User: The target is ATP synthase subunit delta from a Bacteroidota bacterium.

Target sequence: MNESKISVRYAKAIFAYALEKNILEDVKKDFSLIFDVCQKEKDFNTLLESPIVKTSKKQKVVQLIFKEKISSGTLSFLMLVFSNKREIFLSNIARNFLKIYREHKGIKKIFFTSSCEISNDLRQNIQKVIQKEFSDKFEITEQVDENLIGGFVLRIDDHQYDASVLNKLDKIKKELKSLSLEKK

Starting nanobody, numbered sequentially: QVQLQESGGGLVQPGGSLRLSCSASGSDGKIIVMGWYRQALGKQRELVANIFYFGYAFYIDSVKGRFTISRDNAKNMVYLQMNSLKPEDTAVYFCNAILFIGPFSPEFYEYWGQGTQVTVSS

Predicted structure:
Amino acid sequence: MNESKISVRYAKAIFAYALEKNILEDVKKDFSLIFDVCQKEKDFNTLLESPIVKTSKKQKVVQLIFKEKISSGTLSFLMLVFSNKREIFLSNIARNFLKIYREHKGIKKIFFTSSCEISNDLRQNIQKVIQKEFSDKFEITEQVDENLIGGFVLRIDDHQYDASVLNKLDKIKKELKSLSLEKK
Amino acid sequence: QVQLQESGGGLVQPGGSLRLSCSASGSDGKIIVMGWYRQALGKQRELVANIFYFGYAFYIDSVKGRFTISRDNAKNMVYLQMNSLKPEDTAVYFCNAILFIGPFSPEFYEYWGQGTQVTVSS
């Protein structure tokens, strides 16, 4: 397995864990610090790359440097990386985590399903309503399901979202439904 | 072999300010992290703030916005500017340093100062 695949696999694993435990922002802050240390402290990289320093000693040093500064979940993940002899990828793991984080926060996919194709005017109103509740850029995927009995279905991508995102989605759904009723 | 000497503690009224200093001497390597812990009477020692050699500073939530940590790498000095002091900031403040010695056989060592008393009382 090449270096990029290993680093991506570890980054995805900790990202999924952070989402599941609802600690994404804490873990993101932790990996920002870890990445900065990897990039800016040459002596830390000397430790990581050393073939003569035992894994247990590398782990003790990481605990010394990062204890009380990062969450226990992130620290446990670091211990696992060392146990698996993957510490030379730590900088790349952190880089990939932060990339996945930015993609998760930057673009949200929204599926709009209707029984028939919608007019350009209605499409623009739908985009305006969605943009009102979200400052982020969205990708709206329009779908037609002729089996749909009236109305529409609005769905965000399969990824888990915090309560704030779900509340904004509910507000958008209510406003779109009201808009459709008002345009009779 | 590294010796940490704190200074700047004292008695101050609530809302007042103090500036702590810590000098490190006898270093055979690079001090990658310097900072401050505190221990109130009857409590465990807790991190207050620390700062990496490259300038990243960390603060616990209770002191954010009130305390500022800085370091002078050329002099191996760390400073803690404490503003808007509260009675709960009363503690012995300990300087802490993490030393790297390498590169042939990398070693990390933790050192502590003797502590300086900070008392916030009217």

Reply: All structures and binding changes here are computed predictions, not measurements.

User: The first round is F54E. The binder's F54, in CDR2, packs against the target's D36, V37, K40 and E41, and makes a backbone hydrogen bond to E41. Is the swap a predicted gain or loss for binding?

Reply: A large predicted loss. The pose shifts, and E54 keeps only the packing and backbone bond with E41. Trading a hydrophobic ring for a negative charge near the target's acidic D36 and E41 is probably unfavorable. The starting design remains the current lead.

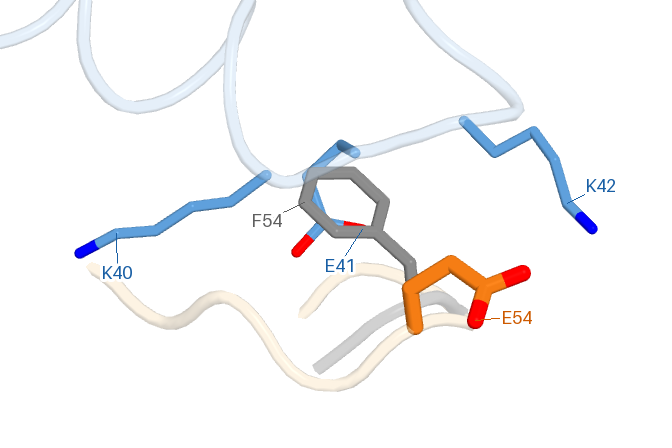
F54E by target K40, E41 and K42, with the old binder laid onto the new pose (old side chain gray, new orange, target residues blue). These views use one predicted model apiece and draw its polar contacts as dashes; the text follows the consensus of the predictions, so the two can differ.

User: The binder's F58, also in CDR2, lies against the target's E68 and K69. If F58H were the only difference, would predicted binding remain the same?

Reply: No, it would fall sharply, with no reliable placement on the target. Histidine is smaller and more polar, so it may cover the carbon stretches of those side chains less well.

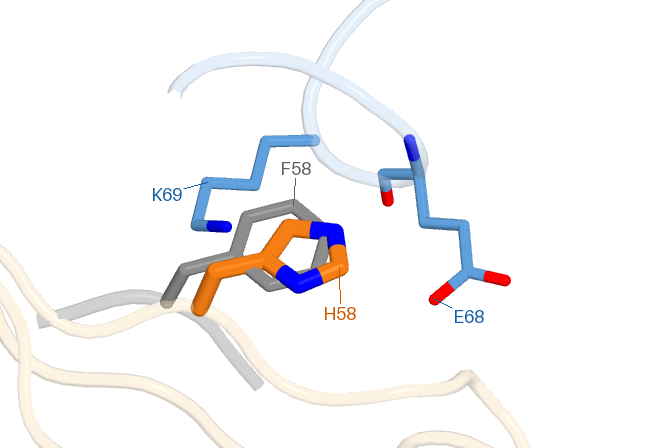
F58H with target E68 and K69.

User: Are F52L and Y56F together likely to strengthen binding? In CDR2, F52 touches the target's L33, V37, I65 and K69, while Y56 touches L33.

Reply: No, they are predicted to weaken it greatly, and the model settles on no dependable pose. Losing the ring at 52 or the hydroxyl at 56 could matter, but the pair doesn't separate them.

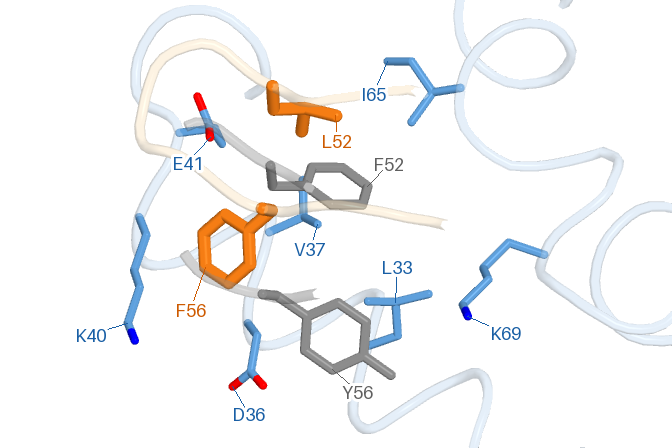
F52L and Y56F with target residues including L33, V37, I65 and K69.

User: In CDR3, the binder's F100 rests on the target's D43 and T46. Is F100M expected to increase affinity?

Reply: Yes, an increase is expected, and this becomes the current lead. M100 only grazes D43. Elsewhere, the binder's F52 gains contact with the target's E41 and loses K69, while the binder's K30 loses its salt bridge to E41. A flexible chain may suit this polar spot better than a rigid ring, though the contacts don't clearly explain the gain.

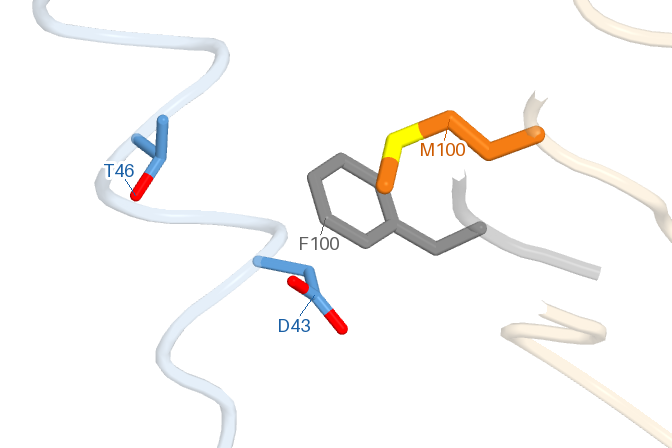
F100M with target D43 and T46.

User: With M100 in place, the binder's Y56 spans the target's L33, D36, V37, K40 and E41, with a backbone hydrogen bond to E41. Would Y56K be a predicted gain or loss?

Reply: A heavy predicted loss. K56 forms a salt bridge with D36 and still touches L33, but gives up V37, K40 and E41. The charge pair apparently cannot replace a broad ring lying along the helix.

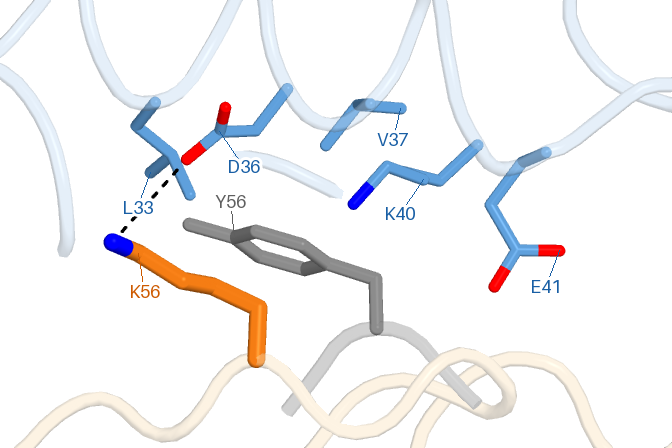
Y56K with target L33, D36, V37, K40 and E41.

User: The binder's F52 now meets the target's V37, E41 and I65, and F58 meets L33 and K69. With F52Q and F58M as the only differences, would modelled binding hold steady?

Reply: No, it would drop steeply, leaving the pose uncertain. Both swaps remove rings from partly hydrophobic surface, a plausible cause, but neither can be blamed individually.

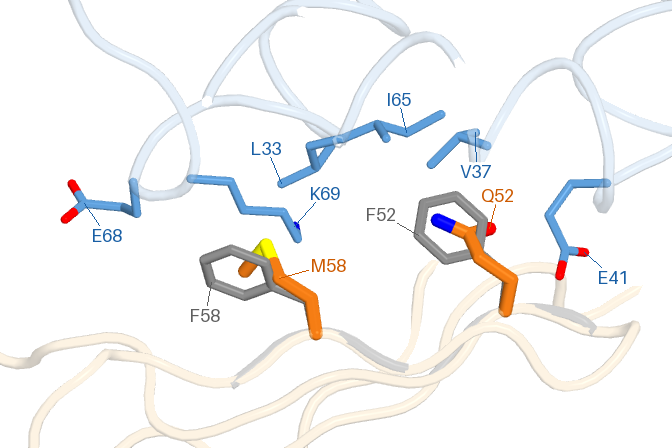
F52Q and F58M, laid onto the earlier pose, with target residues including L33, V37, I65 and K69.

User: Is F52R alone likely to strengthen binding, given that F52 touches the target's acidic E41 as well as V37 and I65?

Reply: No, the prediction is much weaker binding, with no well-defined complex. Arginine could in principle pair with E41, but it would probably bury a charge against V37 and I65.

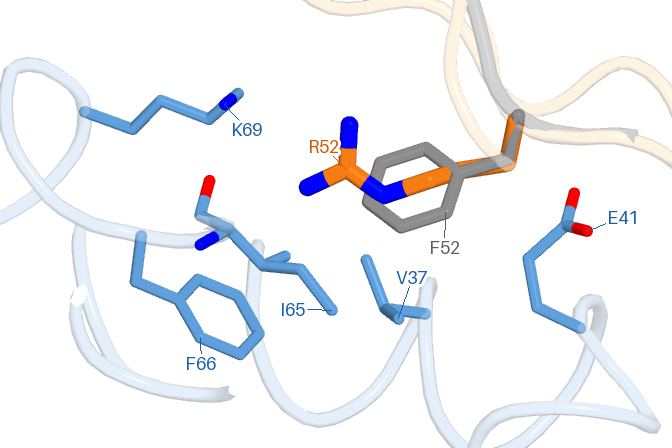
F52R, laid onto the earlier pose, with target V37, E41, I65, F66 and K69.

User: In the current lead, F54 contacts the target's E41 and K42 and keeps its backbone bond to E41. Is F54P expected to raise affinity?

Reply: No; a large decrease is expected, and no convincing pose emerges. Proline lacks a backbone NH and restricts the loop's shape, so it may disrupt that bond or the CDR2 turn.

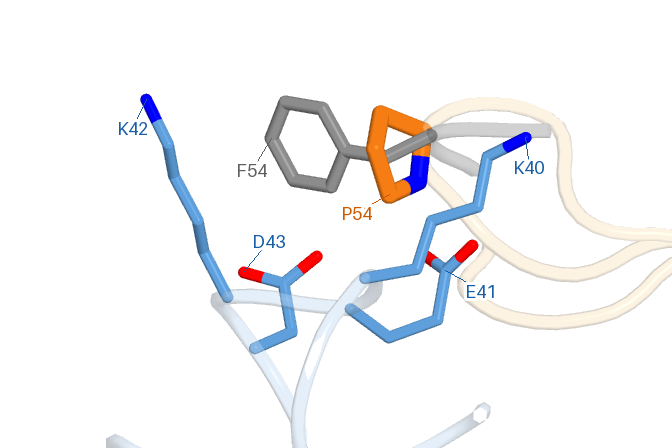
F54P, laid onto the earlier pose, with target K40, E41, K42 and D43.

User: The binder's F58 sits against the target's L33 and K69. Does F58W come out as a gain or a loss?

Reply: Neither one: predicted binding is about the same, so the current lead keeps F58. W58 touches the same residues, suggesting that a bigger hydrophobic ring fits but adds little.

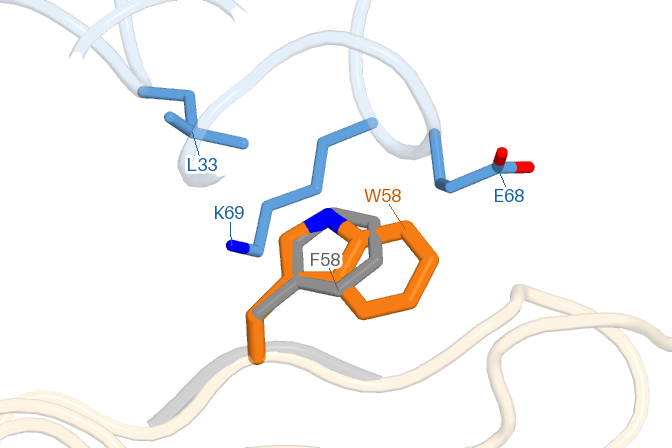
F58W with target L33, E68 and K69.

User: The binder's N50, in CDR2, only brushes the target's K69. If N50E were the sole change, would computed binding stay the same?

Reply: No, it would decrease greatly, and the binder has no dependable placement. Despite the nearby lysine, a longer, charged side chain may be hard to accommodate beside the target's I65. Light contact need not mean a position is free to change.

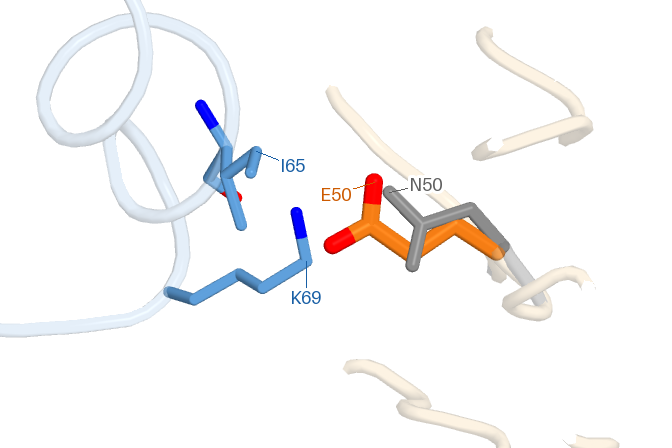
N50E, laid onto the earlier pose, with target I65 and K69.

User: In CDR3, E107 forms a salt bridge with the target's K57, and F108 packs against L47 and V61. Are E107Y and F108Y together likely to strengthen binding?

Reply: No, they are predicted to weaken it, so neither is kept. Y107 barely reaches K57, and Y108 retains V61 but loses L47. The missing salt bridge, a hydroxyl on a hydrophobic patch, or both could be responsible.

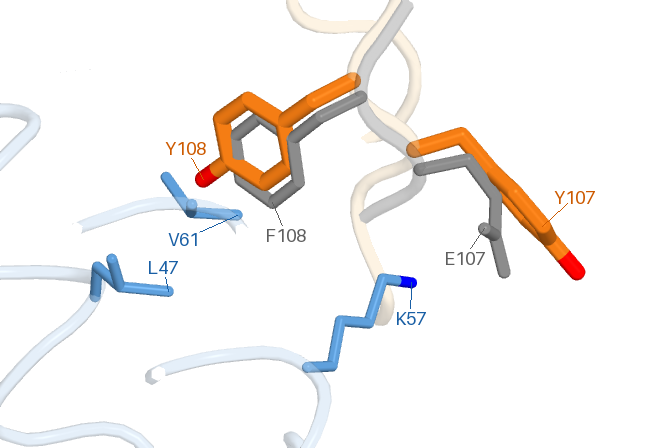
E107Y and F108Y with target L47, K57 and V61.

User: Are N50L and F52H expected to increase affinity as a pair? N50 lightly touches the target's K69, and F52 covers V37, E41 and I65.

Reply: No; a steep decrease is expected, without a trustworthy pose. A more polar ring at 52 may suit V37 and I65 poorly, consistent with F52R, but N50L could contribute too.

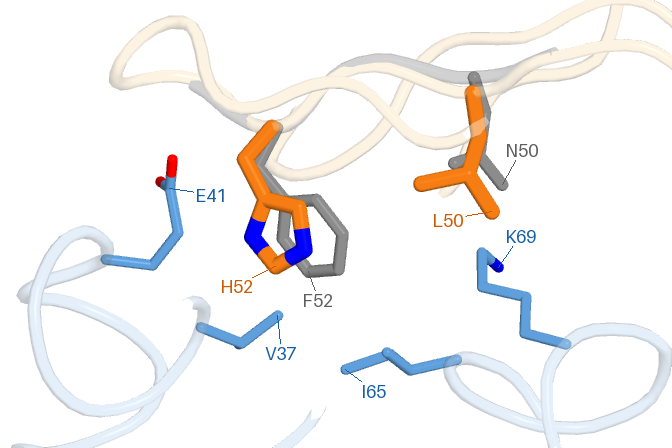
N50L and F52H, laid onto the earlier pose, with target V37, E41, I65 and K69.

User: Would F54L be a predicted gain or loss? F54 still touches the target's E41 and K42, with the backbone bond to E41.

Reply: A predicted gain, so L54 joins M100 in the current lead. It keeps the packing and backbone bond with E41 but leaves K42. The binder's N50 now hydrogen-bonds to the backbone of the target's I65, Y56 hydrogen-bonds to D36, and F58 reaches I65, though some contacts elsewhere disappear. Leucine is uncharged, unlike glutamate, and retains the NH that proline lacks, while its smaller size may let CDR2 settle more snugly.

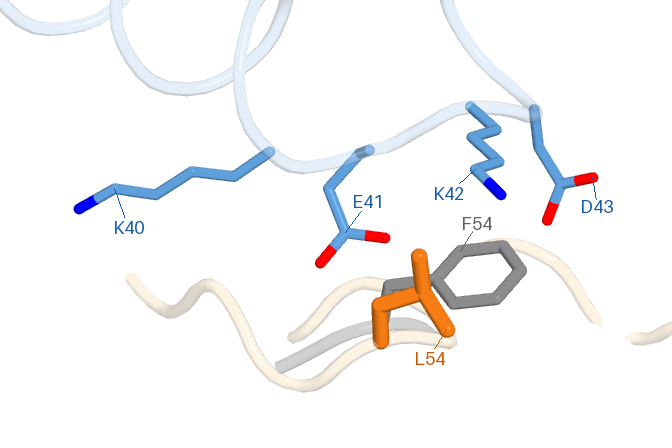
F54L with target K40, E41, K42 and D43.

User: The binder's I31, in CDR1, has no consistent target contact, and E110, in CDR3, leans on the target's L64. With only I31F and E110A changed, would predicted binding remain the same?

Reply: No, it would increase, and both swaps enter the current lead. F31 also lacks consistent contact, and A110 barely meets L64. Removing a charge beside a leucine might help, as might a change in CDR1's shape, but the contacts don't explain the gain, and neither swap is tested alone.

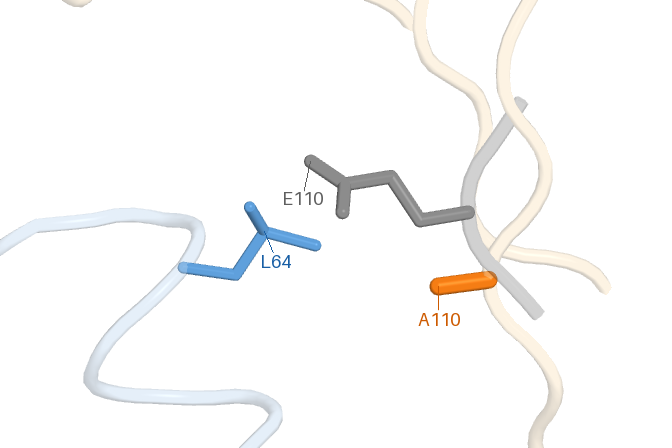
E110A with target L64.

User: The binder's F58 now contacts the target's L33, I65, F66 and K69. Is F58N likely to strengthen binding?

Reply: No, it is predicted to weaken it, so F58 stays. N58 only skims L33 and K69, and the binder's D61 loses its salt bridge to K69. A small polar side chain probably leaves this hydrophobic patch poorly covered.

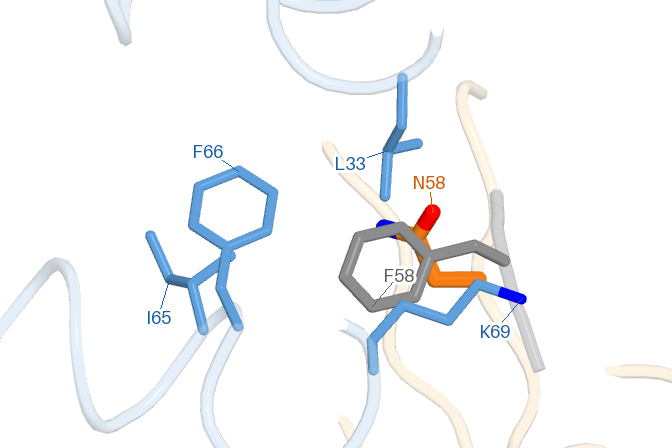
F58N with target L33, I65, F66 and K69.

User: Which design is best overall?

Reply: The one carrying I31F, F54L, F100M and E110A. It is predicted to bind far better than the start, with a confidently modelled interface.

Final sequence: QVQLQESGGGLVQPGGSLRLSCSASGSDGKFIVMGWYRQALGKQRELVANIFYLGYAFYIDSVKGRFTISRDNAKNMVYLQMNSLKPEDTAVYFCNAILMIGPFSPEFYAYWGQGTQVTVSS

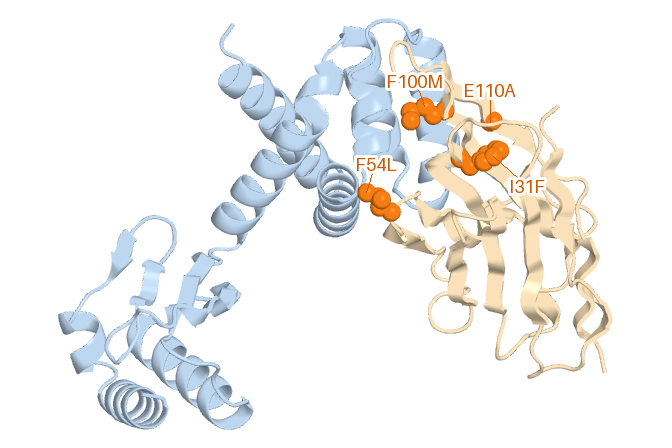
The final complex, target pale blue and binder pale orange, with side chains that differ from the start as orange spheres.

User: What does this target want from a binder?

Reply: The predictions favor hydrophobic cover for the target's helical L33, V37, I65 and F66, supplied by CDR2. That means phenylalanine at binder position 52, tyrosine at 56, and phenylalanine or tryptophan at 58. They favor leucine at 54, with its backbone bond to the target's E41 loop, and retaining N50, which bonds to the I65 backbone.

In CDR3 they favor methionine at 100, near the target's T46, and keeping E107 and F108, tested only together, with F108 against L47. F31 and A110 are likewise supported only as a pair.

The changes to avoid are glutamate at 50 or 54, proline at 54, arginine at 52, lysine at 56, and smaller polar residues at 58. In these models, an opposite charge nearby on the target does not make up for disturbing the CDR2 packing.